The binder, a 78-residue miniprotein, covers a broad surface on a 4'-phosphopantetheinyl transferase domain-containing protein from Rhodanobacteraceae. This surface runs from a hydrophobic patch, across strands bearing charged side chains, to an arginine-rich loop and the helix that follows it.

Target sequence: MAFDVPPLPADEIHVWRLPWSTDASQAPPFLALLAGYAGPGAPEVLRGEHGKPHFGGSAGALGFSWSHSGDTALFAAGRGPIGFEVGVDVERVRPRARALELAARFFAPDETAWLSGLPPERVLAGFLALWTAKEAVLKAHGGGLSYGLHRAAFILGADGTPVPHAFDGDIAPAAGWQVQRLAMGEGLVAAVAWRGEPRKVRVFTIAL

Starting binder sequence: MKVPLEELEEKVLGFIEKLKKNDMTLEELKEVRDEIAKAIKQLEERMEDEEDRLFAEYYKKVAENLYNTALLMIYYKQ

This is the structural model for those sequences.
């Protein structure tokens, strides 16, 4: 099943907000979005070095990513050179008593120190802003859990804007990345990331 | 007896490796999809424990993403 999607020019990133169901028997709506952007045909699905799915051949100019939290999913797409990648992450805000412990295990030491210095009521929001930015970068890279969230270090501005600061390994340098906080509604923290030039991020919503 | 969180972490990493194979049959993909669904339920059980909740929730999110990857591979293999 394909969804009717708007044109996706190379200077845009499209982000779709859609419902998420925990019923594993249902096909996720992002497959219809992906098929809409990919067009008719049967592109080969390949896996990257770290298991991220992508299309082979010329269809590989379409990068895509998805994420979910609670009842909400995000799907992101972009076009670029063959191998273009985009990553998206969303987290529903809810009490997380051990956020600083999680940061101590997975974030860069300076990030954990910064979080520890915040007023207690601001720690969770700061943690989620860093977490979603890091996850968006690692989803675009494809490395995920085993690559190490600490290797994508950020500074958060006063407005909560994640700024790439110190990236290590294949994702270096930080300056090569676009990372953007997404306003997805109350109770959600989200980010999208890609390597290359700035692009206009357009947000769409599916109500199901 | 609930499956220890460390065992579930190894399973999730194992799913990543299984899904890298380009020569999986449609039936093998469906088997991996179903194994992932079972692991998701086991991670939900670990989320009931305060000590495991945050990490079990994270691994569940990763496993759900892998489940969706399997669905994508099934869709385009048909």
């Amino acid at each position: 099943m394909a969804f009717d999607v708007p044109p996706l020019p190379a200077d845009e990133i499209h982000v779709w907000r859609l419902p998420w169901s925990t019923d594993a028997s249902q096909a996720p709506p992002f497959l219809a979005l992906l098929a809409g952007y990919a067009g008719p045909g049967a592109p080969e699905v390949l896996r990257g070095e770290h298991g991220k799915p992508h299309f082979g051949g010329s269809a590989g100019a379409l990068g895509f990513s998805w994420s979910h939290s609670g009842d909400t999913a995000l799907f992101a797409a972009g076009r670029g050179p063959i191998g273009f990648e985009v990553g998206v992450d969303v987290e529903r805000v809810r009490p997380r008593a051990r956020a600083l412990e999680l940061a101590a295990r997975f974030f860069a030491p300076d990030e954990t120190a910064w979080l520890s210095g915040l007023p207690p009521e601001r720690v969770l929001a700061g943690f989620l802003a860093l977490w979603t930015a890091k996850e968006a970068v690692l989803k675009a890279h494809g490395g995920g859990l085993s690559y190490g969230l600490h290797r994508a270090a950020f500074i958060l501005g006063a407005d909560g804007t994640p700024v790439p600061h110190a990236f290590d390994g294949d994702i270096a340098p930080a300056a090569g990345w676009q990372v953007q906080r997404l306003a997805m509604g109350e109770g959600l923290v989200a980010a999208v990331a890609w390597r290359g030039e700035p692009r206009k991020v357009r947000v769409f919503t599916i109500a199901l | 007896m609930k499956v220890p969180l460390e065992e579930l972490e190894e399973k999730v990493l194992g799913f990543i490796e299984k899904l890298k194979k380009n020569d999986m049959t449609l039936e093998e993909l469906k088997e991996v999809r179903d194994e992932i669904a079972k692991a998701i339920k086991q991670l939900e059980e670990r989320m009931e424990d305060e000590e495991d909740r945050l990490f079990a929730e994270y691994y569940k999110k990763v496993a759900e993403n892998l489940y969706n990857t399997a669905l994508l591979m099934i869709y385009y293999k048909q």

All structures and effects on binding described here are computed predictions, plausible but not measured. Each candidate makes substitutions in the working design, the best binder so far, and is compared with it.

## Candidate 1: K21E and E50D

Binder Lys21, in a loop, makes a backbone hydrogen bond to target Arg47, while Glu50 in the binder's third helix only grazes target Arg98. With K21E and E50D, the modelled interface is essentially unchanged, and neither is kept. Glu21 has no steady contact and Asp50 remains peripheral, suggesting that the lost bond contributes little.

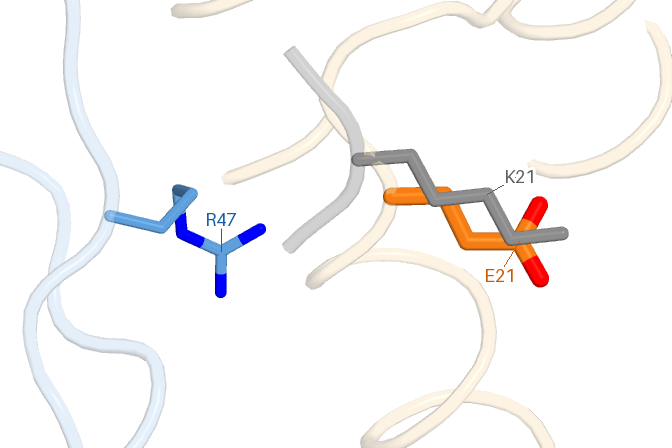
K21E beside target Arg47, with the old side chain in gray, the new one in orange and the target in blue. Here and below, any dashes link polar atoms that lie close in one sampled model; some don't hold up in repeat predictions, and the text doesn't count them.

## Candidate 2: L19F and L54I

L19F alters a first-helix residue whose backbone bonds to target Arg47, and L54I a third-helix residue lying against target Arg98 and Leu102. The modelled interface holds level, so the working design stays. Phe19 adds packing against Arg47 and Ile54 also reaches target Arg96, but these hydrophobic exchanges bring no evident net gain.

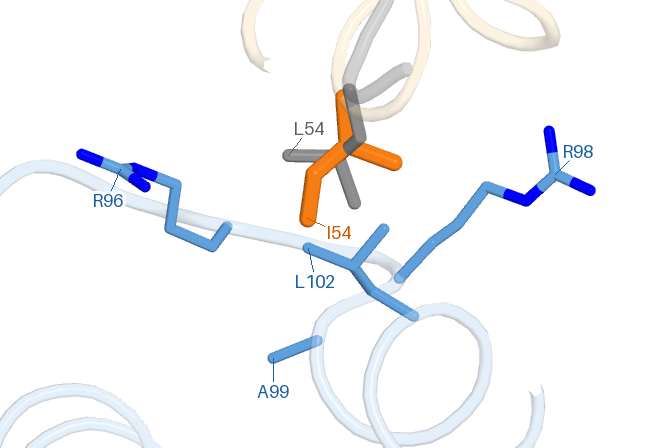
L54I with target Arg96, Arg98, Ala99 and Leu102.

## Candidate 3: E57P and L72Y

E57P replaces a salt-bridge partner of target Arg94. L72Y replaces a leucine nestled among target Leu31, Leu34, Val45, Phe64 and Trp66. The modelled interface deteriorates sharply, and the pair is discarded. Pro57 cannot form the bridge, and Tyr72 gains target Phe30 but loses Val45 and Phe64. Proline may distort the third helix, or tyrosine may be too large and polar for the pocket.

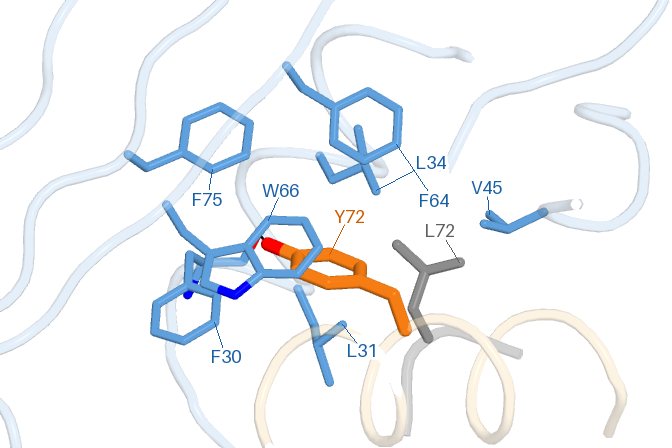
L72Y among target Phe30, Leu31, Leu34, Val45, Phe64 and Trp66.

## Candidate 4: L54S and N65D

Binder Leu54 rests on target Arg98 and Leu102, and binder Asn65, mid-way along the same helix, packs against and hydrogen-bonds to target Trp66. Under L54S and N65D the modelled interface improves, and this candidate becomes the working design.

Ser54 keeps the leucine's partners, while Asp65 trades Trp66 for a salt bridge with target Lys139. Binder Glu9 also pairs with target Arg105. The acid at 65 plausibly offsets the repulsion between Lys139 and nearby binder Lys61, although neither substitution can be credited alone.

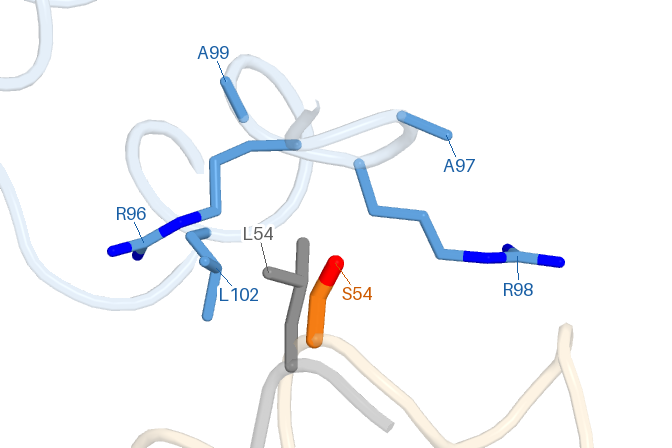
L54S with target Arg96, Ala97, Arg98 and Leu102.

## Candidate 5: E51A

E51A shortens a third-helix residue whose backbone hydrogen-bonds to target Arg98. Little changes in the modelled interface, and the substitution is not adopted. Ala51 makes the same bond, which suggests that the glutamate side chain is dispensable.

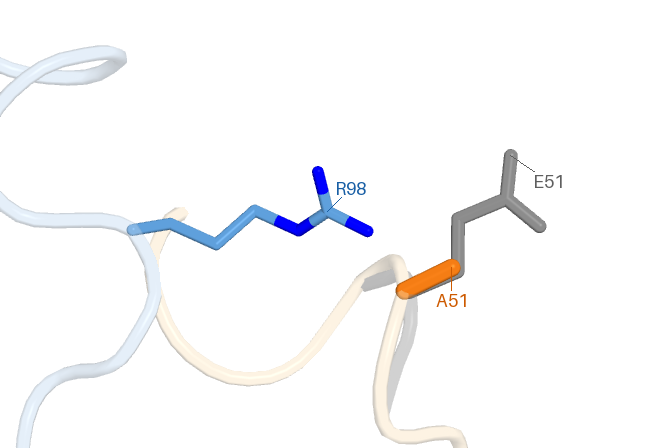
E51A beside target Arg98.

## Candidate 6: Y58G

Binder Tyr58 packs against target Phe106, Trp131 and Leu145 and hydrogen-bonds to target Glu135. With Y58G, the modelled interface deteriorates severely, so tyrosine stays. Gly58 holds no steady contact, and binder Leu13, Phe55 and Tyr59 also lose interactions. The ring probably anchors this region by filling a hydrophobic pocket, and glycine may weaken the helix too.

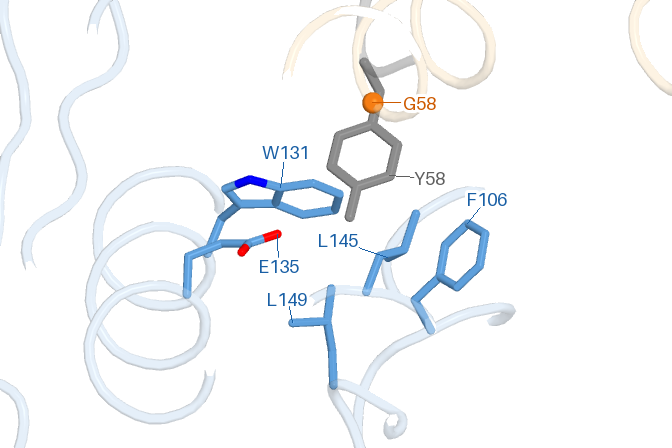
Y58G with target Phe106, Trp131, Glu135 and Leu145.

## Candidate 7: Y59D

Y59D replaces the neighboring binder tyrosine, which hydrogen-bonds to target Arg105 and lies against target Leu145. The modelled interface deteriorates, and the substitution is dropped. Asp59 makes no lasting contact, even with the arginine, and binder Tyr58 loses target Phe106. A short acid seems unable to reach Arg105 or cover the nonpolar surface.

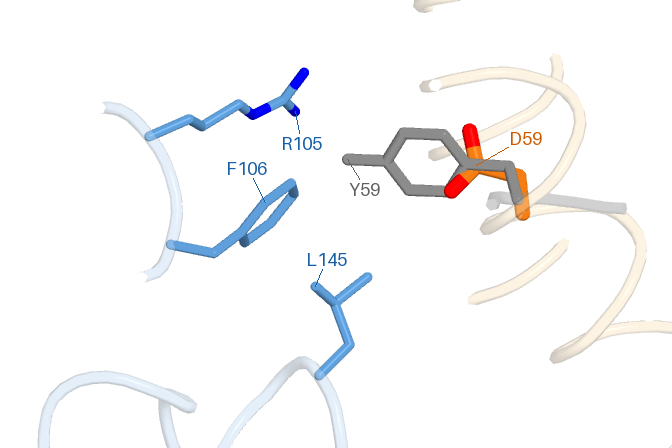
Y59D with target Arg105, Phe106 and Leu145.

## Candidate 8: N22Y and K61W

N22Y alters a loop residue that touches target Leu46 and Arg47 and bonds to the latter's backbone. K61W replaces a lysine that forms salt bridges with target Asp89 and Glu91 and bonds to the backbone of target Val90. A large deterioration of the modelled interface follows, leaving the working design as it was.

Tyr22 has no steady partner, and Trp61 lies against target Glu135 and Lys139. Leaving the acidic pair without its counter-charge is a likely cost, but the lost loop contacts may also contribute.

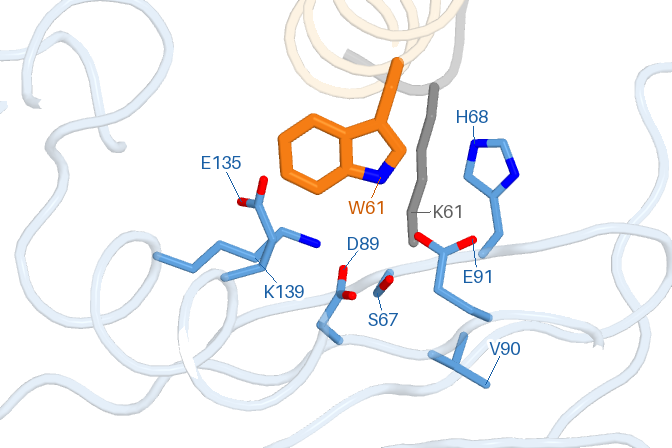
K61W with target Asp89, Val90, Glu91, Glu135 and Lys139.

## Candidate 9: I16V and L71F

Binder Ile16, in the first helix, brushes target Leu145, and binder Leu71, in the third, rests on target Pro28. I16V with L71F makes the modelled interface deteriorate, and both are set aside. Val16 loses its slight contact, while Phe71 spreads onto target Gln26 and Ala27. These contacts do not clearly explain the decline.

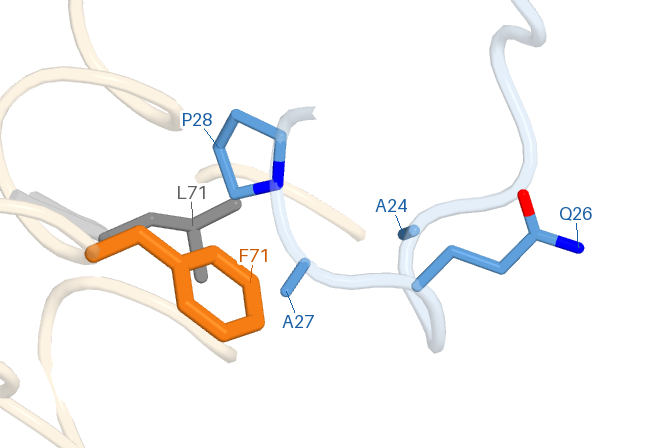
L71F with target Gln26, Ala27 and Pro28.

## Candidate 10: L13I

L13I changes the branching of a first-helix side chain that packs against target Leu145. The modelled interface stays about the same, and leucine is retained. Ile13 only skims Leu145, so close packing here appears to matter little.

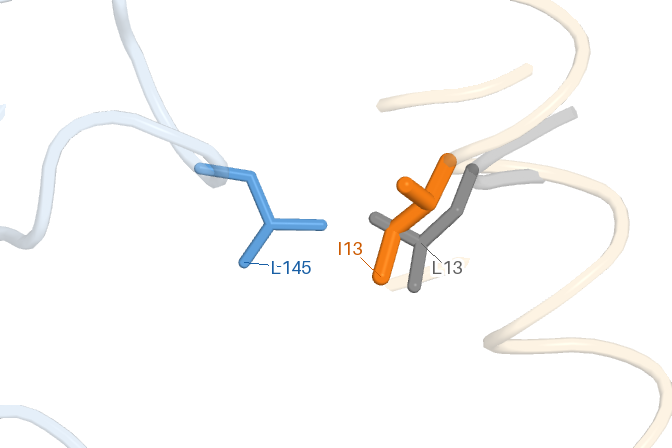
L13I beside target Leu145.

## Candidate 11: K20M

Binder Lys20, at the end of the first helix, lies against target His50. K20M removes its charge, and the modelled interface deteriorates markedly, so lysine remains. Met20 still touches His50, although binder Asn22 loses target Leu46 and binder Asn68 loses target Trp20. These modest shifts leave the size of the effect unexplained.

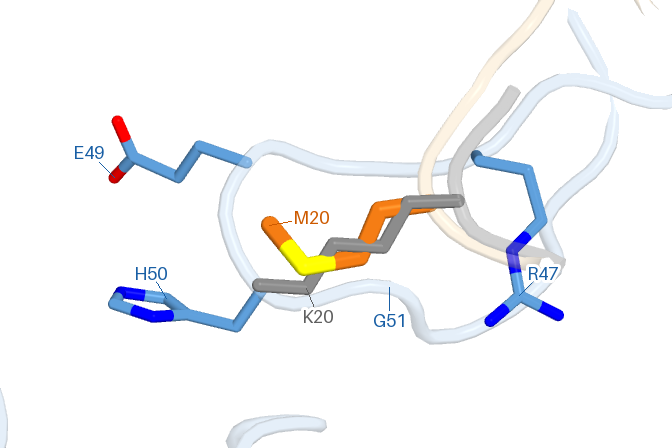
K20M with target Arg47, Glu49, His50 and Gly51.

## Candidate 12: S54D

S54D puts an acid where the binder's serine touches target Arg98 and Leu102. The modelled interface improves, and Asp54 is carried into the working design.

Asp54 forms a salt bridge with target Arg94, packs against target Arg96 and Arg98, and hydrogen-bonds to the backbone of target Ala97 and Arg98. A short carboxylate probably suits this spot because it complements the arginines while accepting bonds from backbone amides at the start of a target helix. As the only substitution, it accounts for the gain.

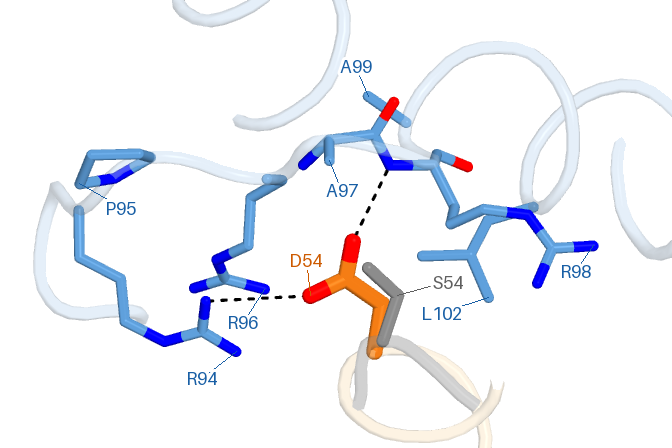
S54D with target Arg94, Arg96, Ala97 and Arg98.

## Candidate 13: D54I and K77E

D54I replaces the aspartate bonded to target Arg94, Ala97 and Arg98. K77E reverses the charge of a lysine near the binder's C-terminus that pairs with target Glu44. Here the modelled interface deteriorates, and neither is kept. Ile54 packs against target Arg96, Arg98 and Leu102 without polar bonds, and Glu77 has no steady contact. Each substitution removes a salt bridge, so either could be responsible.

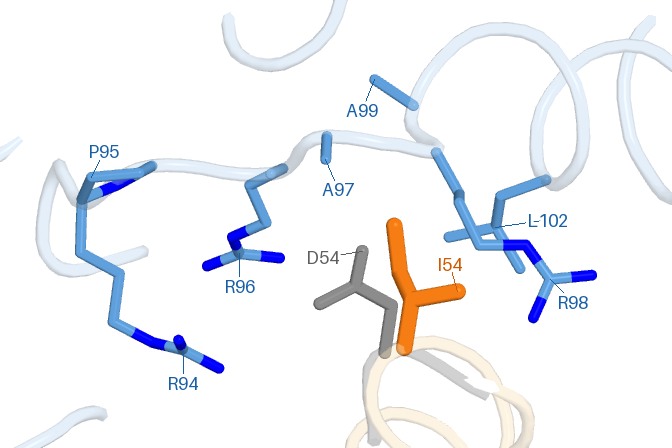
D54I with target Arg94, Arg96, Arg98 and Leu102.

## Candidate 14: E10K

E10K reverses a first-helix charge that has no steady contact with the target. The modelled interface is much as before, and the working design stands. Lys10 also stays clear of the target, which probably explains the tolerance.

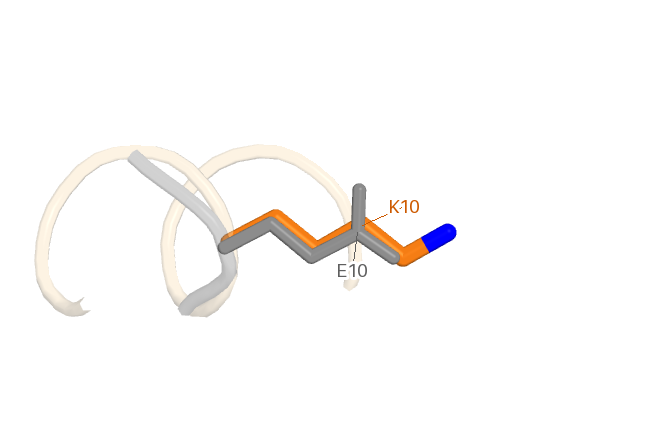
E10K, with no target residue close enough to be drawn.

## Candidate 15: E51F and Y76R

Binder Glu51 bonds through its backbone to target Arg98, and binder Tyr76 packs against target Ala42, Glu44, Val45 and Phe55. With E51F and Y76R the modelled interface deteriorates, so the pair is rejected. Phe51 keeps the bond and adds packing on Arg98, whereas Arg76 retains only Val45. Lost aromatic packing is a plausible cause, though binder Arg53 also comes close to the like charge of target Arg94.

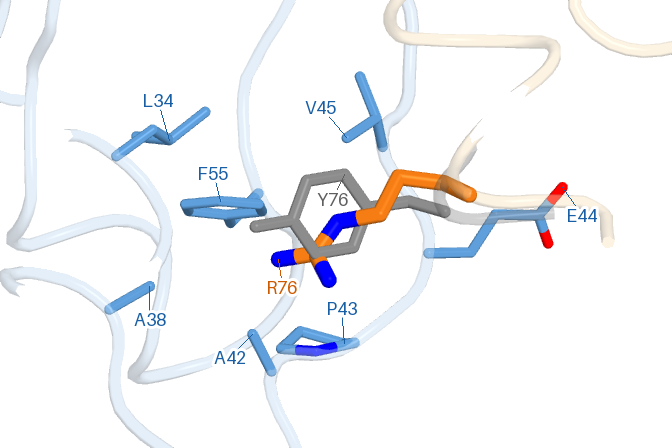
Y76R with target Ala42, Glu44, Val45 and Phe55.

## Candidate 16: L19F and K20P

L19F alters a residue now only lightly touching target Arg47, and K20P replaces the lysine lying against target His50 and Gly51. The modelled interface neither improves nor deteriorates appreciably, and the pair is not adopted. Binder Ile16, Phe19 and Pro20 all make backbone hydrogen bonds to Arg47, and Pro20 packs against it. This rearrangement may compensate for the lost contacts, and it suggests that lysine at 20 is not strictly required.

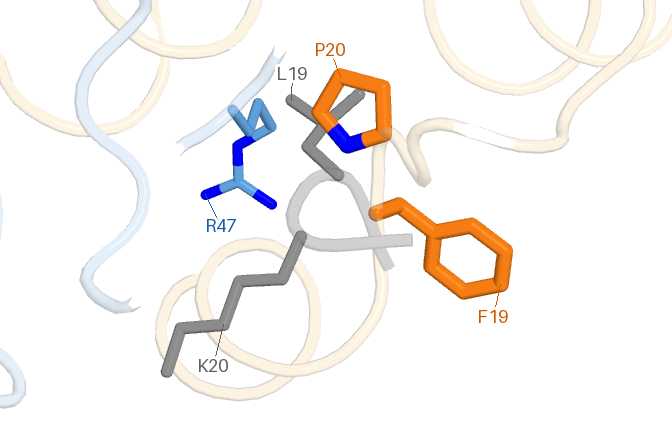
K20P and L19F near target Arg47, with the old binder laid onto the new pose.

## The resulting design

Candidate 12 is the best overall, differing from the start by L54D and N65D. Its modelled interface is greatly improved and is predicted with confidence.

Final binder sequence: MKVPLEELEEKVLGFIEKLKKNDMTLEELKEVRDEIAKAIKQLEERMEDEEDRDFAEYYKKVAEDLYNTALLMIYYKQ

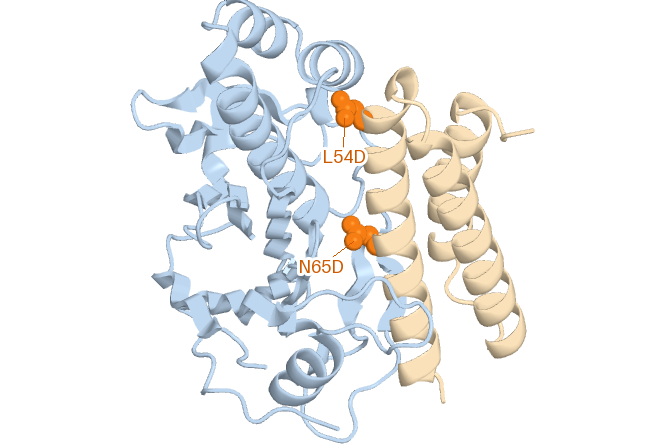
The whole final complex, with the target in pale blue, the binder in pale orange and the side chains changed by L54D and N65D as orange spheres.

## What the target wants

The predictions favor a binder whose long third helix matches the target's alternating charged and nonpolar patches. The clearest preferences are aspartate at binder position 54, facing target Arg94 and the adjacent backbone, and tyrosines at 58 and 59, covering the region around target Phe106, Trp131 and Leu145.

Evidence from paired substitutions is less direct. It favors lysine at binder position 61 for target Asp89 and Glu91, aspartate at 65 for target Lys139, glutamate at 57 for target Arg94 and lysine at 77 for target Glu44. It also supports leucine at 72 in the pocket by target Phe64 and Trp66, and an aromatic ring at 76 against target Val45 and Phe55.

Binder positions 10, 13, 19, 21, 50 and 51 appear more tolerant. The predictions argue against stripping the aromatic side chains, breaking the salt bridges or placing methionine at 20, and they suggest caution with proline in the third helix or extra bulk at 71 and 72.